Student: The target is an NlpC/P60 domain-containing protein from Pseudomonadota, with this sequence: MRSSILAIFLSLSCLATAPCQADQVAEDFHTVRQQLADEPSLLERTGESAEKAAERALAFIGIRYRRGGSSPETGFDCSGLVNHVFKSVGTVLPRTAREMSHRGETVHKDELQPGDLVFFNTMRRAFSHVGIYLGNQQFVHAPASGGKVRIDDLREKYWGKRYNGARRIDGI

The starting minibinder has this sequence: QRLEDMTRAQKRAKMVAILRYLIDHDGPGEDFSDEAHDAKRLSLARDFFRLVKMLIADDMAEIVAEADAQ

Predicted structure:
């Protein structure tokens, strides 16, 4: 039985050292695929990864804004924060807010859920700024030069006027 | 004390305290070698996020009850 799951077993690399005493049906693609399909926690993990990214972003509150920044050591710009925390939970996003706005599914404002990406027009350009929705009309983001990662509210006039849509990112 | 046992006022006060701690101890870029510090920040971020979700659920329950009273 040779399959895509065999690539997964090869990526475990431990196959070269694996005691192939289990070189049997438990290792075949069908058995592994059935186990993954039967694990409700896998589907829940996929749905939860965006929420975990939001959690991770909250841990960076107070980190300085830095244009082009992608790490807590250098500081973050808006999409650098989002990129970093989603990467930490296994989801690779494009580096810019505009590119991120083409990923996932469009979400109506009244259907926002924690973990959704929220976009703003802050530089006379659509999708020029991004944050992560937390619920209760609030989002976490790296706002601008001179600022630090913080929570802002979609009901505030400044952010409400600039709101530019939302995306729900499918997990891996 | 469990977060779900807190009153709304206690939950909000806890959230404020968490934000103050995170702001006052902003140091990941300065001291990421301190695993206990990083774990503390992540634990507080988790509590904060859980509290946000609990308050949303409380608000939704109130909205449903108000609509049902009409």

Tutor: Every structure and effect discussed here comes from computational prediction, with nothing measured.

Student: Tell me plainly whether the binder mutation F48A helps or harms binding.

Tutor: It harms predicted binding. The mutation cuts an aromatic ring in the binder's second helix down to a methyl group. Neither version can be placed reliably on the target, so no contact explains the difference. The starting sequence remains our working design.

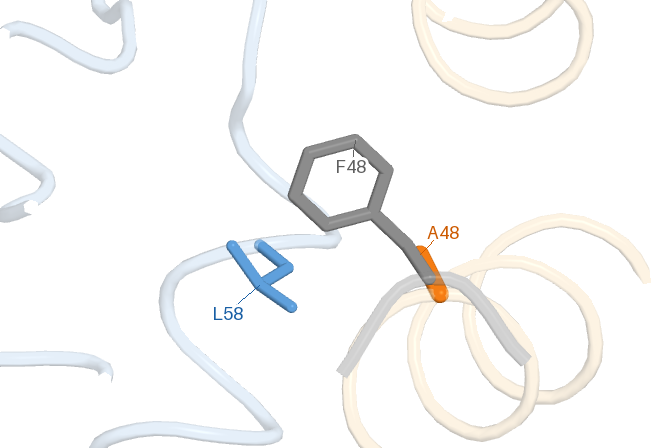
F48A is shown near target L58, with the old binder laid onto the new pose, the old side chain gray, the new one orange and the target blue. Each close-up shows one of several predicted models, with close polar atoms joined by dashes; the text goes by what most predictions agree on, which may be fewer bonds.

Student: What does D26S do to how well the binder recognises the target?

Tutor: Predicted recognition improves greatly. The binder now takes up a well-defined position, where S26, in its first helix, rests against target G62 and hydrogen bonds to its backbone. A small, neutral hydroxyl plausibly suits this target loop better than a carboxylate, though there is no trustworthy view of the aspartate for comparison. D26S enters the working design.

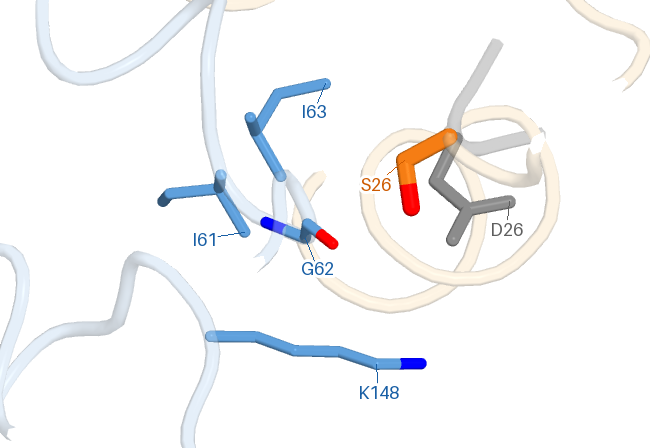
D26S is shown with target I61, G62, I63 and K148.

Student: Does A61P hurt or help?

Tutor: It hurts badly in the prediction. Neither alanine nor proline at this position in the third helix keeps a consistent contact with the target. The binder shifts, however, bringing its S26 against target I63 and its F32 against target E73. Proline restricts the backbone and might alter how the helix lies, but the contacts alone don't account for the loss. The working design is unchanged.

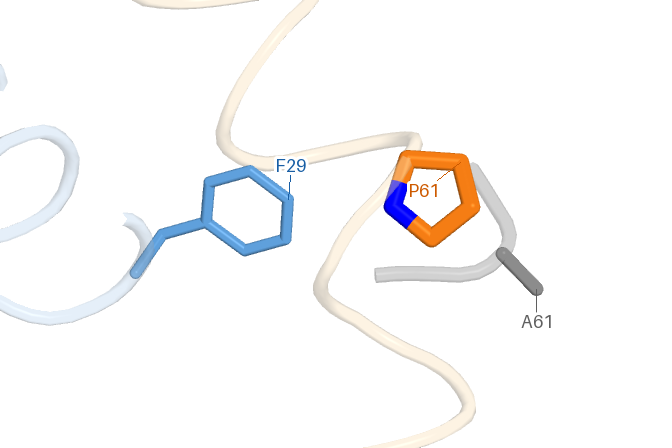
A61P is shown with target F29, with the old binder laid onto the new pose.

Student: How does R41E affect the thermodynamic favourability of binding?

Tutor: It is expected to go down sharply. Binder R41, in the second helix, hydrogen bonds to the backbone of target A59 and I61, and with glutamate there the binder has no convincing placement. Arginine can donate hydrogen bonds to backbone carbonyls and glutamate cannot, so an anchor is probably lost. R41 stays.

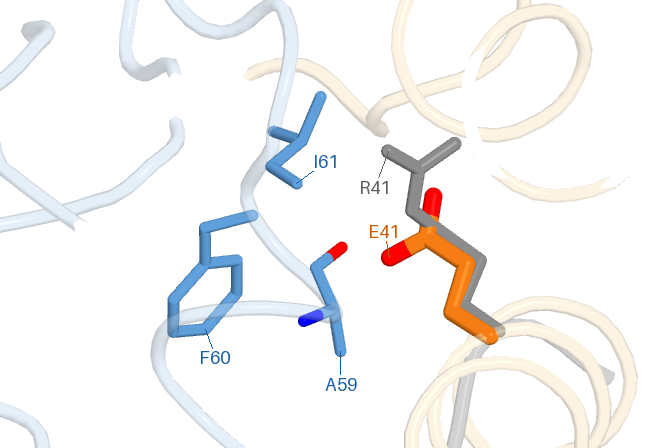
R41E is shown with target A59, F60 and I61, with the variant laid onto the earlier design's pose.

Student: Is D38M a help or a harm to binding?

Tutor: A help, as modelled. D38, in the binder's second helix, forms a salt bridge with target R56, whereas methionine lies against target F60. Contacts also appear elsewhere: binder L19 meets target I61, binder S26 meets target I63, and binder L42 meets target A59. A flexible, nonpolar side chain beside that aromatic ring seems to seat the binder more snugly, outweighing the lost charge pair. The working design now carries D26S and D38M.

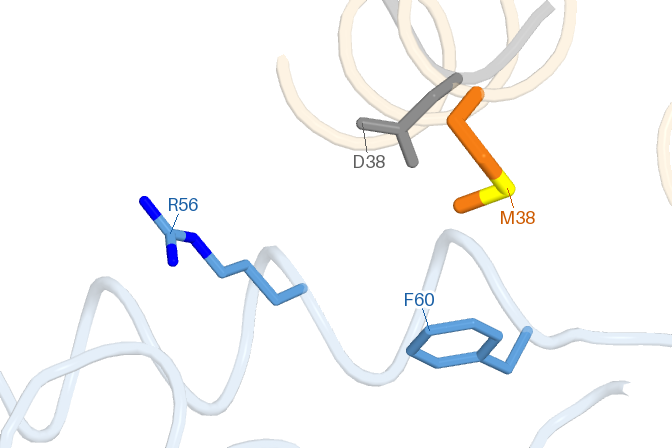
D38M is shown with target R56 and F60.

Student: Could you help me understand the effect of R46H on recognition?

Tutor: Predicted recognition looks essentially the same. R46, in the binder's second helix, lies along target E55 and makes a salt bridge to it. Histidine stays against the same glutamate and offers a hydrogen bond, so one polar interaction apparently substitutes for another. The working design keeps R46.

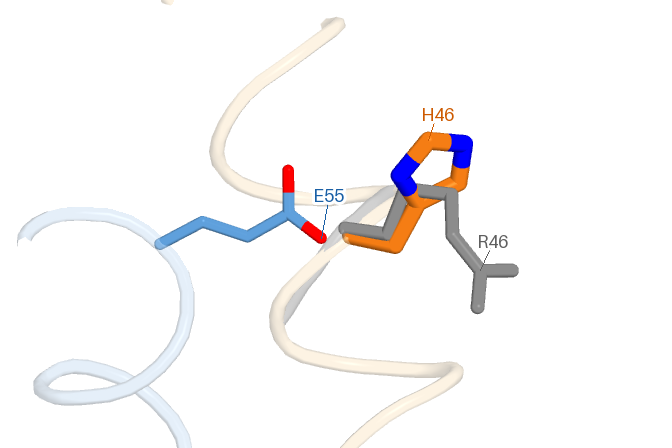
R46H is shown with target E55.

Student: Say whether I23K hurts or helps binding.

Tutor: Neither, by the prediction. I23, in the binder's first helix, only grazes target I61 and G62. Lysine makes fuller contact with I61, presumably through the hydrocarbon part of its side chain, while binder F49 loses touch with target L134. The gain and loss may cancel, and the mutation is not carried forward.

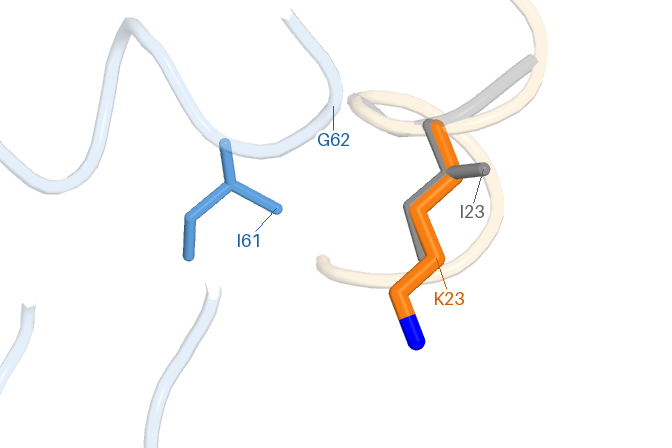
I23K is shown with target I61 and G62.

Student: What happens to the favourability of binding with R41F?

Tutor: The computed favourability drops steeply. In the working design, R41 leans on target A59 as well as hydrogen bonding to the backbone of A59 and I61. With phenylalanine, no dependable bound arrangement emerges. A bulky ring fails here just as an acid does, which suggests that the site needs arginine's reach and hydrogen bond donors. R41 is retained.

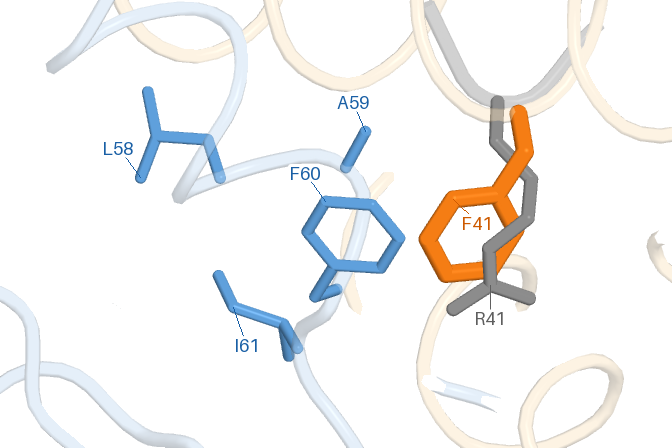
R41F is shown with target L58, A59, F60 and I61, with the variant laid onto the earlier design's pose.

Student: Plainly, does A45K help or harm?

Tutor: It does great harm to predicted binding. A45, in the binder's second helix, tucks its methyl group against L58 and A59 on a target helix. The lysine variant cannot be positioned with any certainty. The two helices probably approach too closely to admit a long, charged side chain, so the working design keeps alanine.

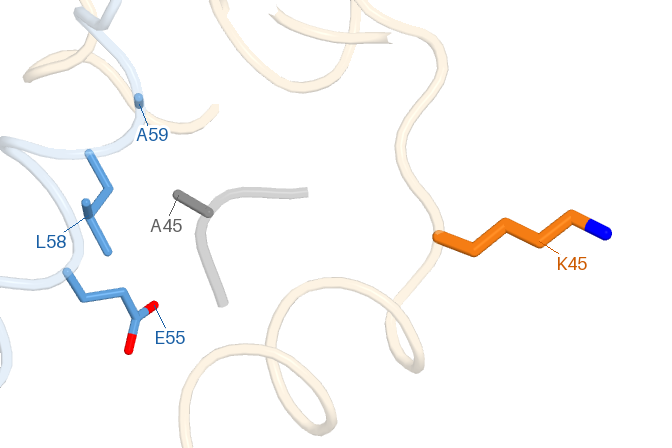
A45K is shown with target E55, L58 and A59, with the variant laid onto the earlier design's pose.

Student: And how does A45V affect recognition?

Tutor: Modelled recognition suffers severely. Valine still meets target L58 and A59 and also reaches E55, but three binder residues lose partners: L19 parts from target I61, R46 no longer nestles against target E55, and I56 leaves target N136. Even a modest nonpolar enlargement seems to wedge the surfaces apart. Taken with lysine, this points to size as the constraint, and A45 stays.

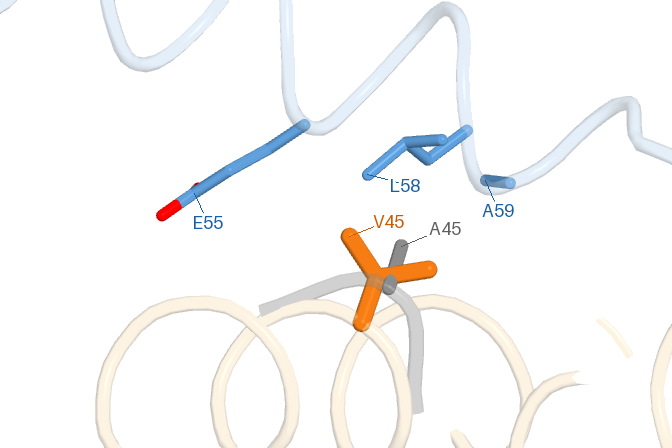
A45V is shown with target E55, L58 and A59.

Student: Would R46Q hurt binding or help it?

Tutor: It is predicted to do neither. Glutamine remains against target E55 but gives up arginine's salt bridge. Since histidine is tolerated too, the charge pair seems to add little, perhaps because water competes for both partners. The working design continues with R46.

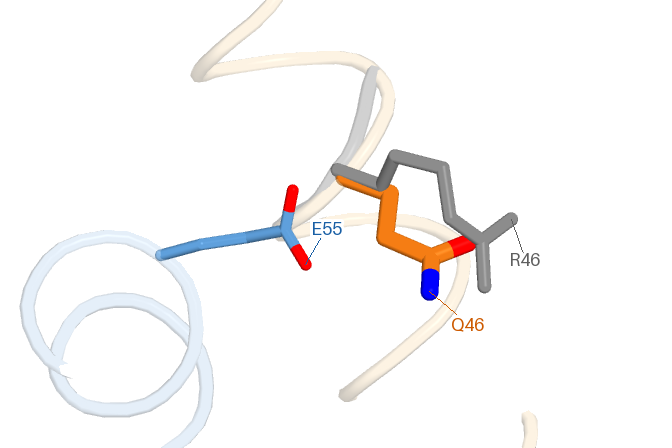
R46Q is shown with target E55.

Student: How is the favourability of binding affected by F48A and A61P together?

Tutor: It goes up in the prediction. Binder F48 sits against target L58 and I151, while the alanine only brushes L58. Binder position 61, which has no lasting contact as alanine, meets target D153 as proline. Elsewhere, binder V52 gains a backbone hydrogen bond to target N136, binder A57 replaces I56 against that asparagine, and binder D58 forms a salt bridge with target R155. Both mutations join the working design.

Student: How does that square with their separate results?

Tutor: Each is unfavourable alone, but in an earlier design lacking D38M, so neither can take the credit, and the background may matter too. One possibility is that removing the ring leaves room for a proline-altered third helix to settle onto the target.

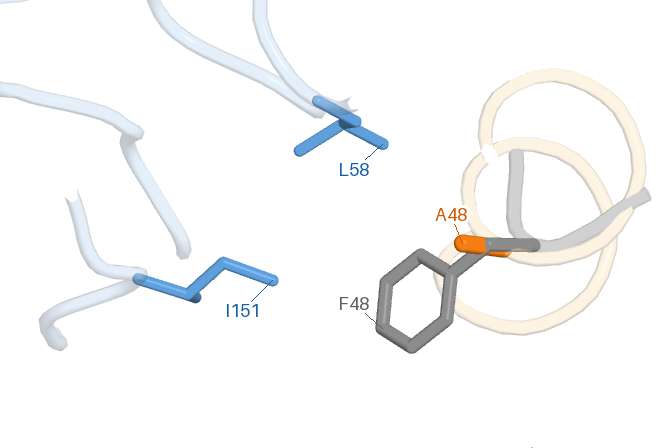
F48A is shown in the paired variant with target L58 and I151.

Student: Tell me whether L42M helps or harms.

Tutor: It helps predicted binding. L42, in the binder's second helix, touches target R56 and A59, while methionine touches just A59. Meanwhile, the hydrogen bond from binder S26 moves from the backbone of target G62 to that of I61. An unbranched side chain may let the surfaces fit more comfortably, although the contacts give no clear reason for the gain. L42M is carried forward.

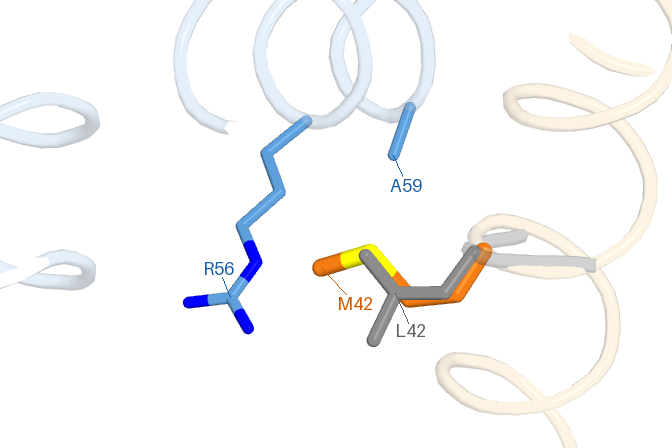
L42M is shown with target R56 and A59.

Student: I wonder what F32M does to recognition.

Tutor: Recognition is expected to stay much the same. From a binder loop, either side chain lies against target I63 and P72, so nonpolar contact seems sufficient without an aromatic ring. The hydrogen bond from binder S26 switches back from target I61 to G62, at little apparent cost. The working design keeps F32.

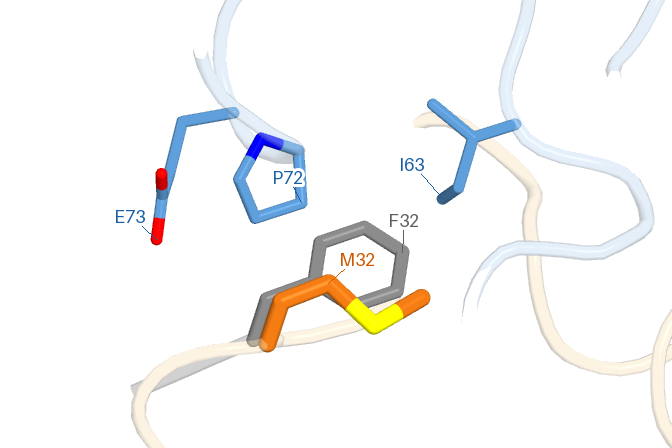
F32M is shown with target I63, P72 and E73.

Student: Does A57P hurt or help the binder's hold on the target?

Tutor: Neither, as computed. Both residues rest on target N136 and make a backbone hydrogen bond to target R155. Position 57 is at the beginning of the binder's third helix, where proline is often easy to accommodate, which may explain the tolerance. A57 remains.

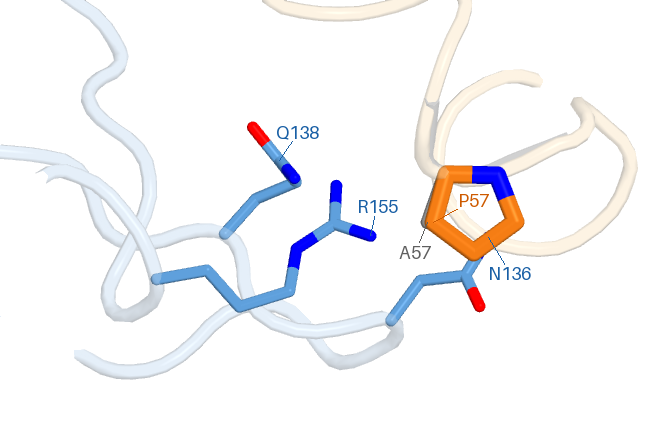
A57P is shown with target N136, Q138 and R155.

Student: Which design comes out best overall?

Tutor: The one carrying D26S, D38M, L42M, F48A and A61P. Its predicted binding is far better than the starting design's, and its interface is modelled with confidence. Its sequence is: QRLEDMTRAQKRAKMVAILRYLIDHSGPGEDFSDEAHMAKRMSLARDAFRLVKMLIADDMPEIVAEADAQ

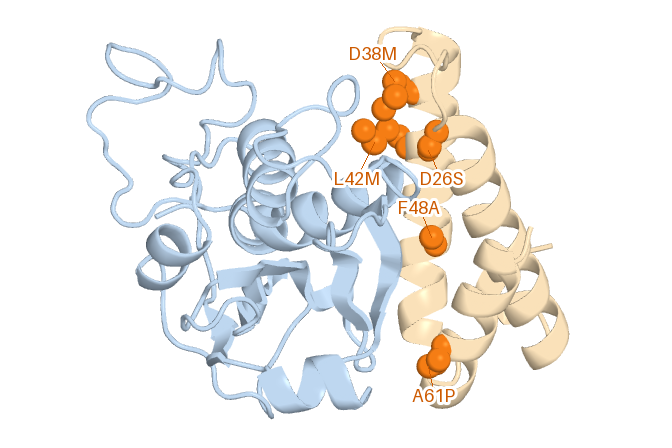
The whole final complex is shown with the target pale blue, the binder pale orange and the side chains that differ from the start as orange spheres.

Student: So what does this target want from a binder?

Tutor: The predictions favor a close fit to the target helix and loop around L58 to I63. That means arginine at binder position 41 and serine at 26 to hydrogen bond to the target backbone, a tiny alanine at 45, and flexible methionines at 38 and 42. Nonpolar side chains surround these: binder L19 and L22 cover target I61, binder F32 covers target I63 and P72, and binder F49 spans a patch including target A54, L58, P114 and L134.

A second region relies on backbone hydrogen bonds from binder V52 and L55 to target N136, and from binder A57 to target R155, with binder M60 and V64 against target I151. Binder K53, D58 and D68 pair with target E51, R155 and R150, respectively, though no variant tests those charges. Alanine at binder position 48 and proline at 61 are favored as a pair, in a design that already has D26S and D38M.

Binder positions 23, 32, 46 and 57 tolerate the substitutions tried. The predictions argue against enlarging A45, removing the hydrogen bond donors of R41, or leaving aspartate at 26 or 38.